A phenylalanine on one of the target's helices stood out at this site, its ring lying among the side chains of a nanobody's third binding loop. The target was a carrier domain-containing protein from Myxococcota.

Target sequence: MALPTLTKESLIEQLEVHARDDLGDIDEDTELFSSGLIDSFAMVELLVFLERHTGTKLGPEDIDLDNLDTIGRILKFVDSRKRR

Starting nanobody (VHH): QVQLQESGGGLVQAGGSLRLSCTTSGFTSDDLVMSWFRQAPGEEREFVGEILIFGGSTRYADSVKGRFTISRDNAKNTFYLQMNSLKTEDTAVYYCARLSLESGGLYGLAAYDPWGQGTQVTVSS

The predicted pose of the binder on its target:
């Protein structure tokens, strides 16, 4: 059974739950952690969520703003880690 | 078990500089953030700044932006808090603390584990 596809809309919904706030009007290129839009607690929750969604353990090279600081980067990262 | 130890505190005149160190026994891939906090007598612990352990990106409280810098020395398992342009209101016990994936579901100060024992910084006028 394939995992549900994570979309921009569903990812934003998850991030707003983790941040306990509306993120406002953001797009796929809006910086999340580096801009301060989400805090470290939301980042922890995001990473826990991503491990569950992909079924994989995230290593040091995965935990990087190049992978995680925008909606677009997160979606691309998830596609690369699809569970088999 | 991960352990943290701060050092480098002391007495310094306002306008001066001081460098704090936080030495760790090591990190795992679950370890995400090393944060610096401070606590003045009778107050709650206050966030100062943080660094992503593996990515190296930093963030700071508004009260210290431009004056404090966090850095890492991977060879020595040590994080630094460089404090410049010190003010009397910077007087506090300074702590380092870790966030990890095990912190999921926790919020605020309770999410950090472990904490260091603290180092006193006193800024005189």
């Amino acid at each position: 059974m394939a995992l549900p596809t994570l979309t921009k809309e569903s990812l934003i919904e998850q991030l707003e739950v983790h941040a306990r706030d509306d993120l406002g009007d953001i797009d796929e290129d809006t910086e999340l952690f580096s801009s301060g839009l989400i805090d470290s607690f939301a980042m922890v929750e995001l990473l826990v969520f991503l491990e569950r969604h992909t079924g994989t353990k995230l290593g040091p090279e995965d935990i990087d703003l190049d992978n995680l600081d925008t909606i677009g980067r997160i979606l691309k990262f998830v596609d690369s880690r699809k569970r088999r | 078990q991960v352990q943290l130890q701060e050092s480098g505190g002391g007495l310094v005149q306002a306008g001066g500089s001081l460098r704090l160190s936080c030495t760790t026994s090591g990190f795992t891939s679950d370890d995400l953030v090393m944060s610096w906090f401070r606590q003045a007598p009778g107050e709650e612990r206050e966030f100062v700044g943080e660094i992503l352990i593996f990515g190296g990106s930093t963030r700071y409280a508004d009260s210290v932006k431009g004056r404090f810098t966090i850095s890492r020395d991977n060879a020595k398992n040590t994080f630094y808090l460089q404090m410049n342009s010190l003010k009397t209101e910077d007087t506090a016990v300074y702590y380092c603390a870790r966030l990890s994936l095990e912190s999921g579901g926790l919020y605020g100060l309770a999410a950090y584990d472990p904490w260091g024992q603290g180092t006193q910084v006193t800024v005189s006028s």

Structures and binding changes alike came from prediction, not laboratory measurement. Numbering ran sequentially along each chain, without an antibody scheme.

Initially, the binder's first loop, CDR1, met target Val44, Leu47 and Lys57. CDR2 reached target Ser40, Met43, Pro60 and Leu65, while CDR3 gathered around the phenylalanine, Phe41.

The first candidate, L52A with R59N and G104N, gave predicted affinity level with the start, which remained the running best. In CDR2, Ala52 lost leucine's packing against target Met43 and Leu65, and Asn59 lost arginine's hydrogen bond to the target's Ile38 backbone. In CDR3, Asn104 gained packing against target Glu45 and Val48. Gains and losses may have cancelled, or each mattered little.

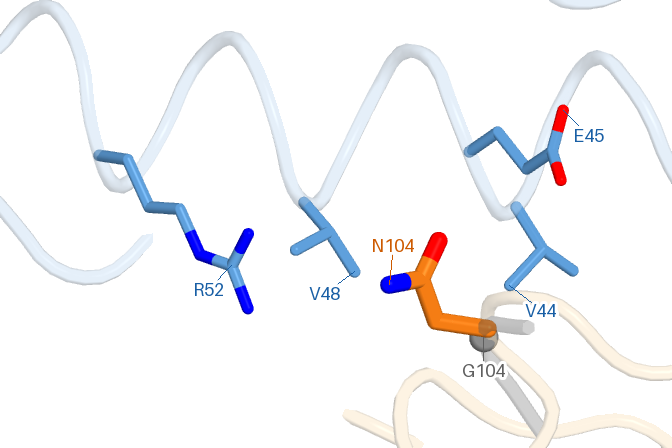
G104N is shown near target Val44, Glu45, Val48 and Arg52, with the old residue gray, the new orange and the target's blue. Dashes in these pictures mark polar contacts in a single prediction; the discussion ignores those that don't recur across predictions.

Carrying D30Q, the complex appeared as stable as the running best in prediction, and the change was not kept. CDR1's Asp30 had formed a salt bridge with target Lys57 while sitting near the like charge of Glu51. Neutral glutamine gave up both attraction and repulsion, plausibly an even trade.

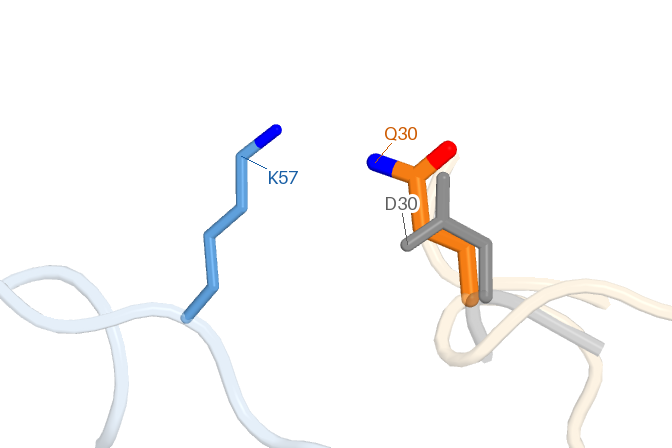
D30Q is shown beside target Lys57.

Next came L101H, predicted to do essentially nothing to binding. This CDR3 position exchanged hydrophobic contact with target Leu47 for packing and a hydrogen bond with Glu51. The arrangements seemed comparable, and leucine stayed.

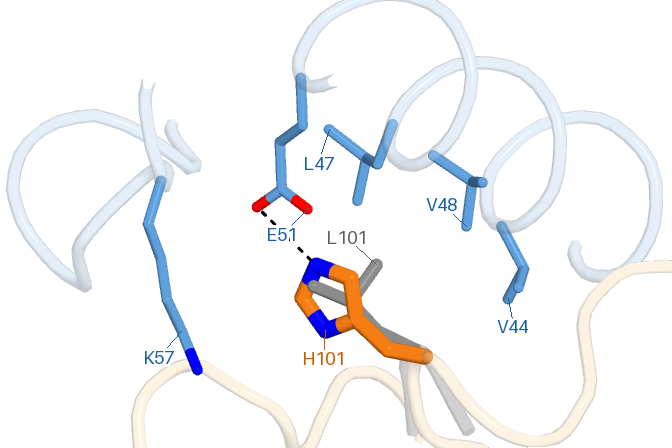
L101H is shown among target Val44, Leu47, Val48, Glu51 and Lys57.

According to the model, R59W with L106W and Y112V likely diminished binding greatly. Binder Arg59 had bonded to the target's Ile38 backbone, while in CDR3 Leu106 had grazed target Phe41 and Glu45, and Tyr112 had rested against Phe41. No reliable complex emerged. Bulky tryptophans or the lost tyrosine ring could have been responsible.

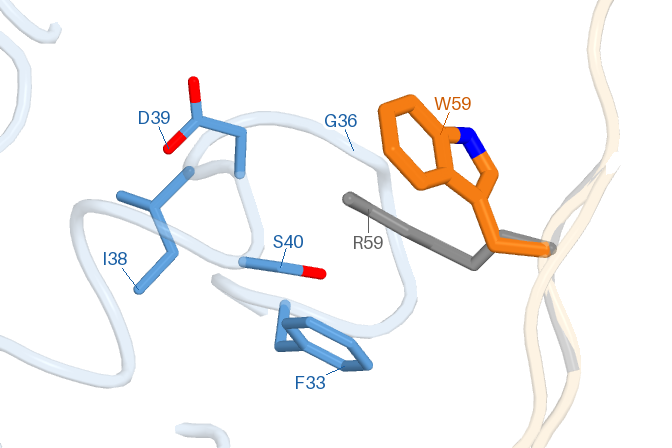
R59W is overlaid on the earlier pose, near target Phe33, Ile38, Asp39 and Ser40.

The V33A variant's predicted engagement with the target faded. CDR1's Val33 had only brushed target Ser40, and alanine brushed Ser40 and Met43. Other contacts shifted, with binder Arg59 losing its bond to target Ile38, so valine may have helped position its neighbours.

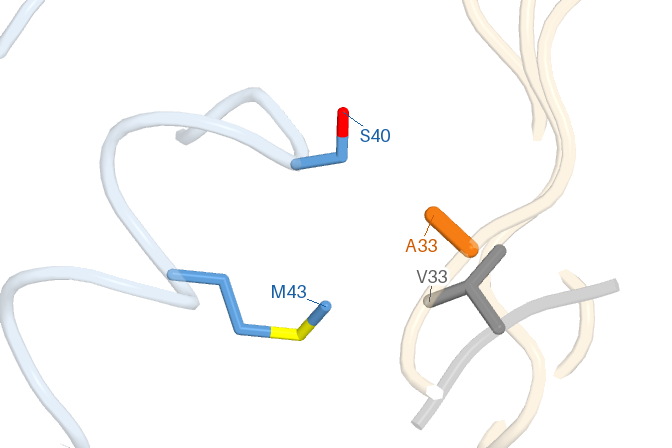
V33A is shown with target Ser40 and Met43.

Combining L52R, R59S and G105Y brought a large loss of predicted affinity, and the binder could not be placed reliably. Arg52 put a charge where leucine had met the target's hydrophobic Met43 and Leu65. Ser59 removed the side chain bonding to target Ile38, and Tyr105 added bulk where the CDR3 backbone had bonded to target Glu45. Their separate effects were unresolved.

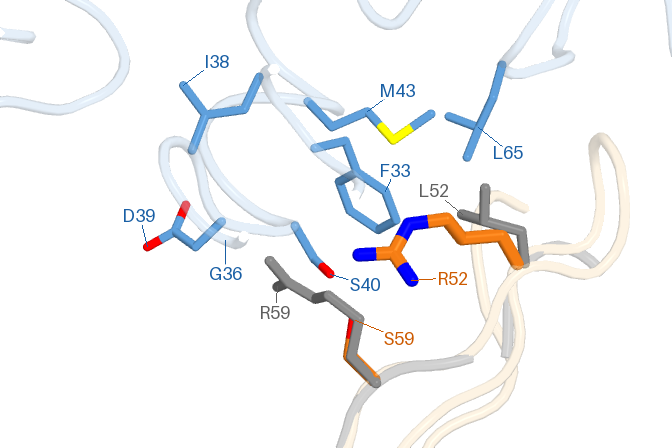
L52R and R59S are overlaid on the earlier pose, near target Phe33, Ile38, Met43 and Leu65.

With A111S alone, the modelled complex appeared far less stable than the running best. CDR3's Ala111 had sat against target Phe41, and the serine variant found no dependable binding position. A hydroxyl is costly to bury without a hydrogen-bond partner, which may explain why so small a change mattered.

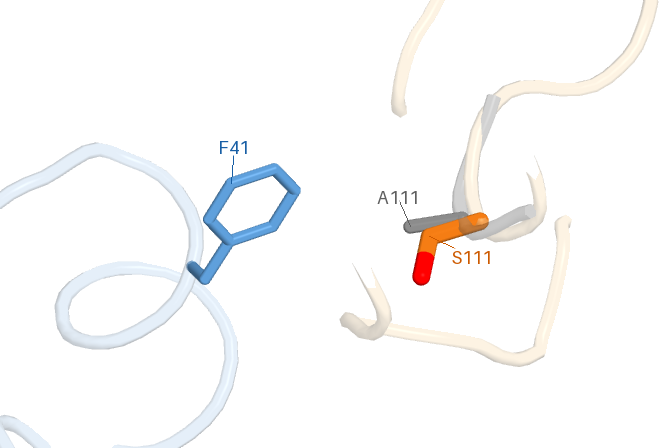
A111S is overlaid on the earlier pose beside target Phe41.

For S100Y, the predicted call was reduced binding. Serine and tyrosine at this CDR3 position both merely skimmed target Val44, so the contacts did not explain the loss.

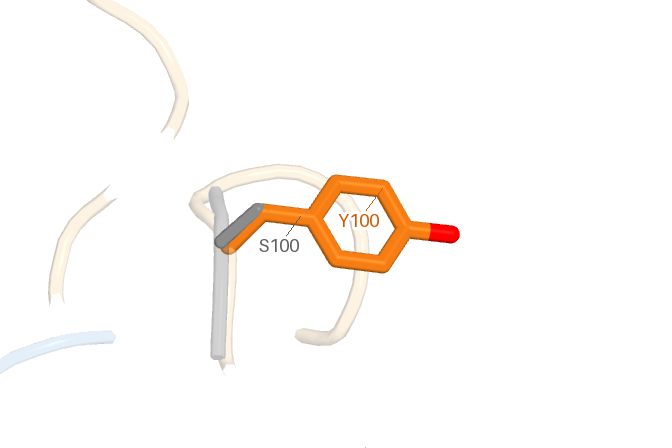
S100Y is shown with no target residue close enough to draw.

The model suggested that Y107P sharply weakened binding. CDR3's Tyr107 had lain against target Arg20 and Phe41, and the variant yielded no trustworthy complex. Proline has little reach and restricts the backbone, so it may have both removed packing and distorted the loop.

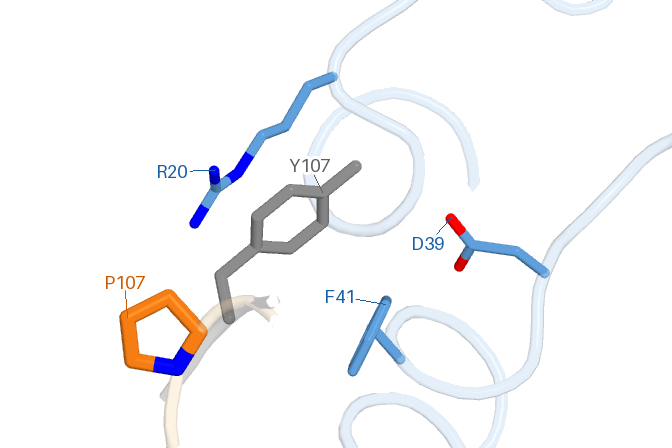
Y107P is overlaid on the earlier pose, near target Arg20, Asp39 and Phe41.

The Y112F variant's engagement was predicted to remain steady. Phenylalanine met target Phe41 as tyrosine had, suggesting that the hydroxyl was dispensable. The starting design was still the running best.

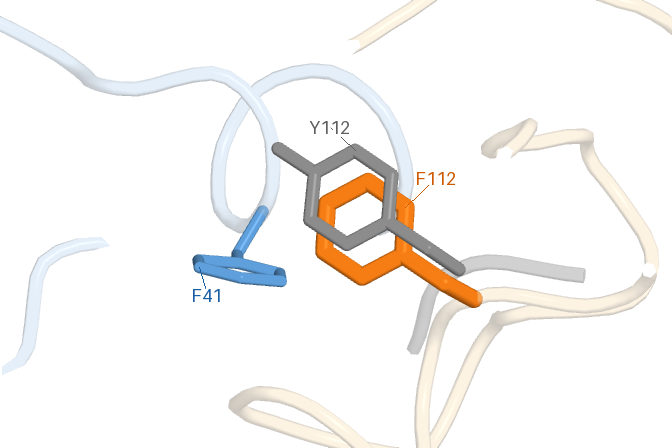
Y112F is shown beside target Phe41.

L101M gave a gain in predicted affinity and became the running best. Methionine preserved leucine's contact with target Leu47 and extended to Val48 and Glu51. Its longer, flexible side chain probably followed this helix face more closely.

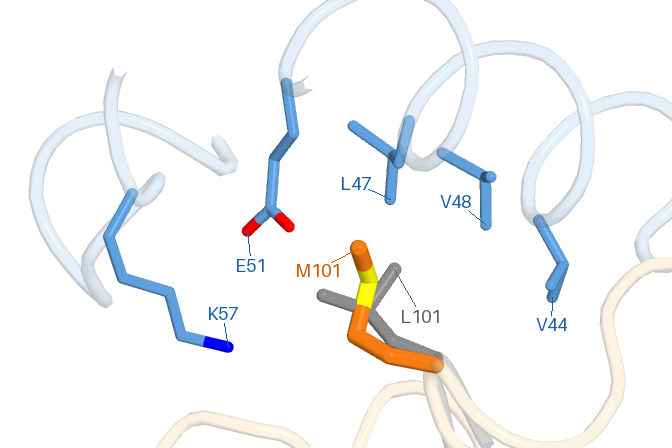
L101M is shown among target Val44, Leu47, Val48, Glu51 and Lys57.

Carrying F54V, the computed complex appeared far less stable than the running best. CDR2's Phe54 had leaned on target Pro60, a favourable pairing of aromatic and proline rings. Valine was perhaps too short to substitute, though the variant's placement was too uncertain to tell.

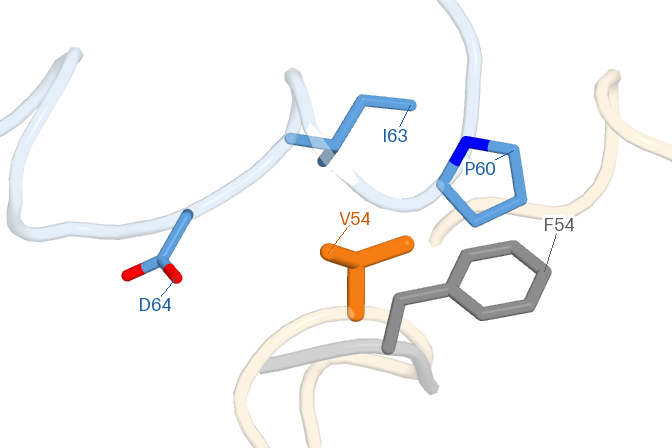
F54V is overlaid on the earlier pose, near target Pro60, Ile63 and Asp64.

The next candidate, S103L, was predicted to reduce binding. Leucine pressed against target Val44, which CDR3's Ser103 had hardly reached, but binder Leu32 and Leu99 lost their hold on Val44, and binder Met101 lost target Val48. The added bulk apparently displaced more useful packing.

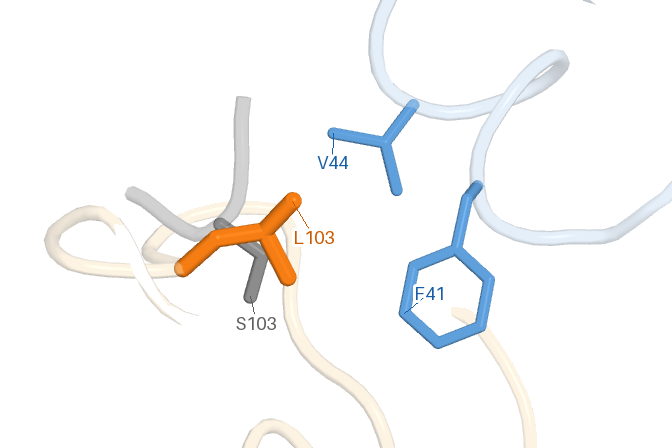
S103L is shown with target Phe41 and Val44.

By the model's account, M101K with G104A and Y107R likely enhanced binding, and all three entered the running best. Binder Lys101 gave up target Leu47 but kept Val48 and Glu51, adding a salt bridge to Glu51 and a hydrogen bond to the Leu58 backbone. Binder Ala104 settled against target Glu45 and Val48, which glycine had only grazed.

Binder Arg107 retained tyrosine's packing against target Arg20 and Phe41 and gained a salt bridge to Asp39 and a bond to the His18 backbone, despite the like charge of Arg20. The backbone bond of binder Gly105 moved from target Glu45 to Arg20. Long basic side chains can pack along their stems while pairing with acids at their tips, a plausible benefit here, although no single change could be credited.

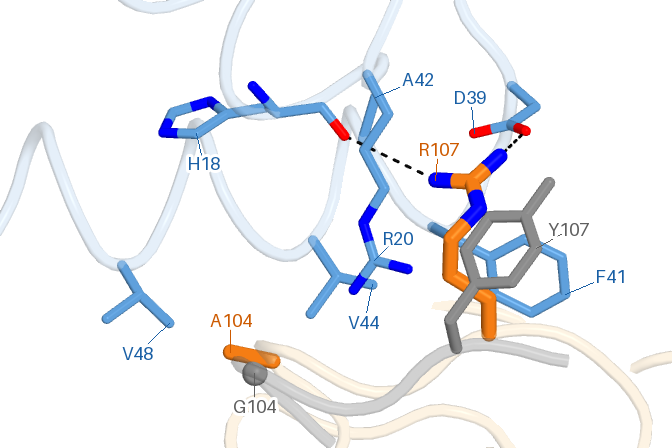
Y107R and G104A are shown with target His18, Arg20, Asp39, Phe41 and Val48.

With F54N, S57I and K101W, predicted engagement faded steeply, leaving no credible bound arrangement. The binder lost the ring facing target Pro60 and the charge paired with target Glu51, while CDR2's Ser57, against target Leu65, became bulkier. The F54V result made position 54 a suspect without proving it responsible.

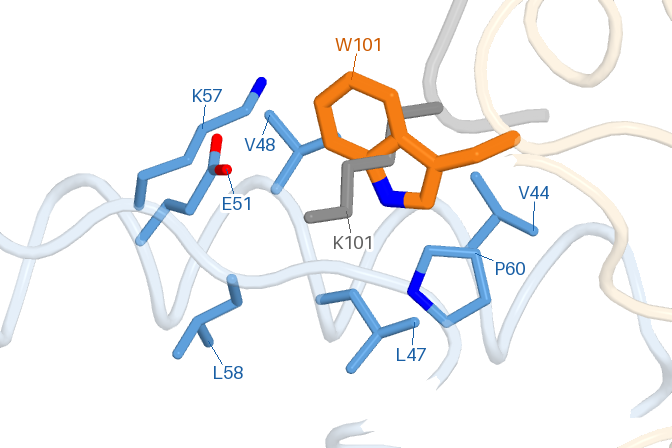
K101W is shown near target Leu47, Val48, Glu51 and Leu58.

L32E with S100V and A104W produced a large drop in predicted affinity. CDR1's Leu32 had occupied a hydrophobic patch of target Val44, Leu47 and Ile63, a poor setting for glutamate. Tryptophan may also have overfilled alanine's place against target Glu45 and Val48, whereas binder Ser100 had scarcely met Val44. Without a reliable structure, the cause stayed open.

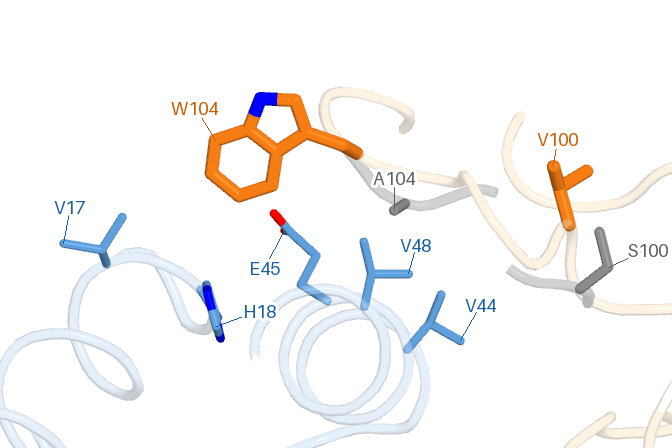
A104W and S100V are overlaid on the earlier pose, near target His18, Val44, Glu45 and Val48.

Bearing F54L, the modelled complex appeared less stable than the running best. Leucine contacted target Ile63 instead of Pro60, and the links from binder Asp30 to target Lys57 and binder Gly105 to target Arg20 disappeared. The loss was milder than with valine, suggesting that a larger aliphatic group partly replaced the ring.

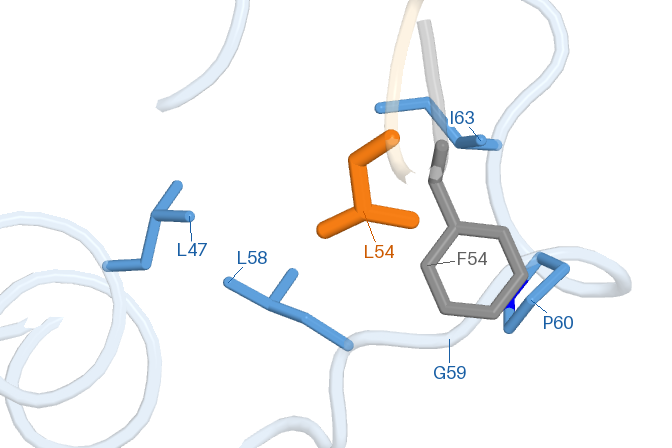
F54L is shown near target Leu47, Pro60 and Ile63, with the old binder overlaid on the new pose.

For G55L, the predicted call was enhanced binding, making it the running best. CDR2's Gly55 had only skimmed target Ile63, whereas leucine nestled against Phe33, Ile63, Asp64 and Leu65. Binder Val33 also closed against target Ser40. Leucine probably filled a largely hydrophobic space that glycine had left vacant.

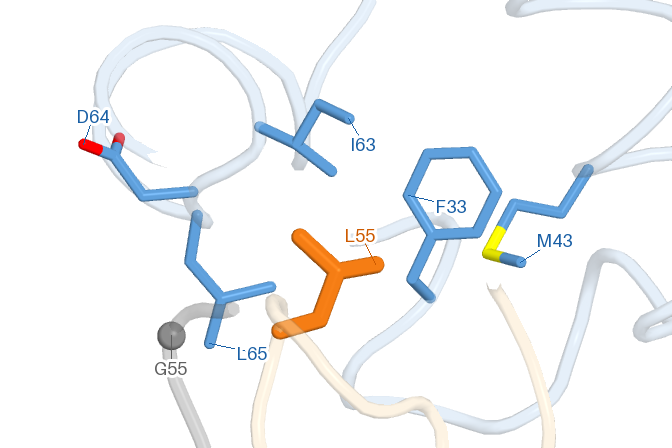
G55L is shown among target Phe33, Met43, Ile63, Asp64 and Leu65.

The overall best design carried G55L, L101K, G104A and Y107R. Its predicted binding was far better than the start's, and its interface was modelled with confidence.

Final sequence: QVQLQESGGGLVQAGGSLRLSCTTSGFTSDDLVMSWFRQAPGEEREFVGEILIFLGSTRYADSVKGRFTISRDNAKNTFYLQMNSLKTEDTAVYYCARLSKESAGLRGLAAYDPWGQGTQVTVSS

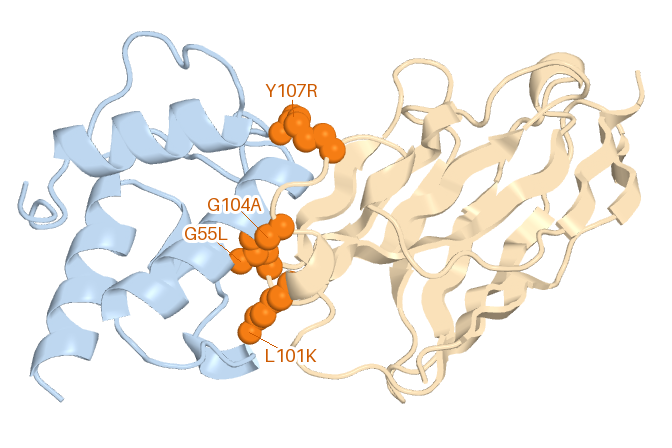
The whole final complex is shown with the target pale blue, the binder pale orange and side chains differing from the start as orange spheres.

Taken together, the predictions favoured nonpolar packing around target Phe41, supplied by binder Leu99, Ala111 and either tyrosine or phenylalanine at 112. They favoured hydrophobic Leu32 against target Val44 and Leu47, valine at binder position 33, an aromatic ring at 54 against target Pro60, and leucine at 55 beside target Phe33 and Leu65. As a group, they also favoured binder Lys101 facing target Glu51, binder Arg107 facing target Asp39, and a small alanine at 104.

The predictions argued against serine at binder position 111, proline at 107, smaller side chains at 54 or 33, and extra bulk at 100 or 103. Charges at the hydrophobic binder positions 32 and 52 also looked unpromising, though they were tried only alongside other changes.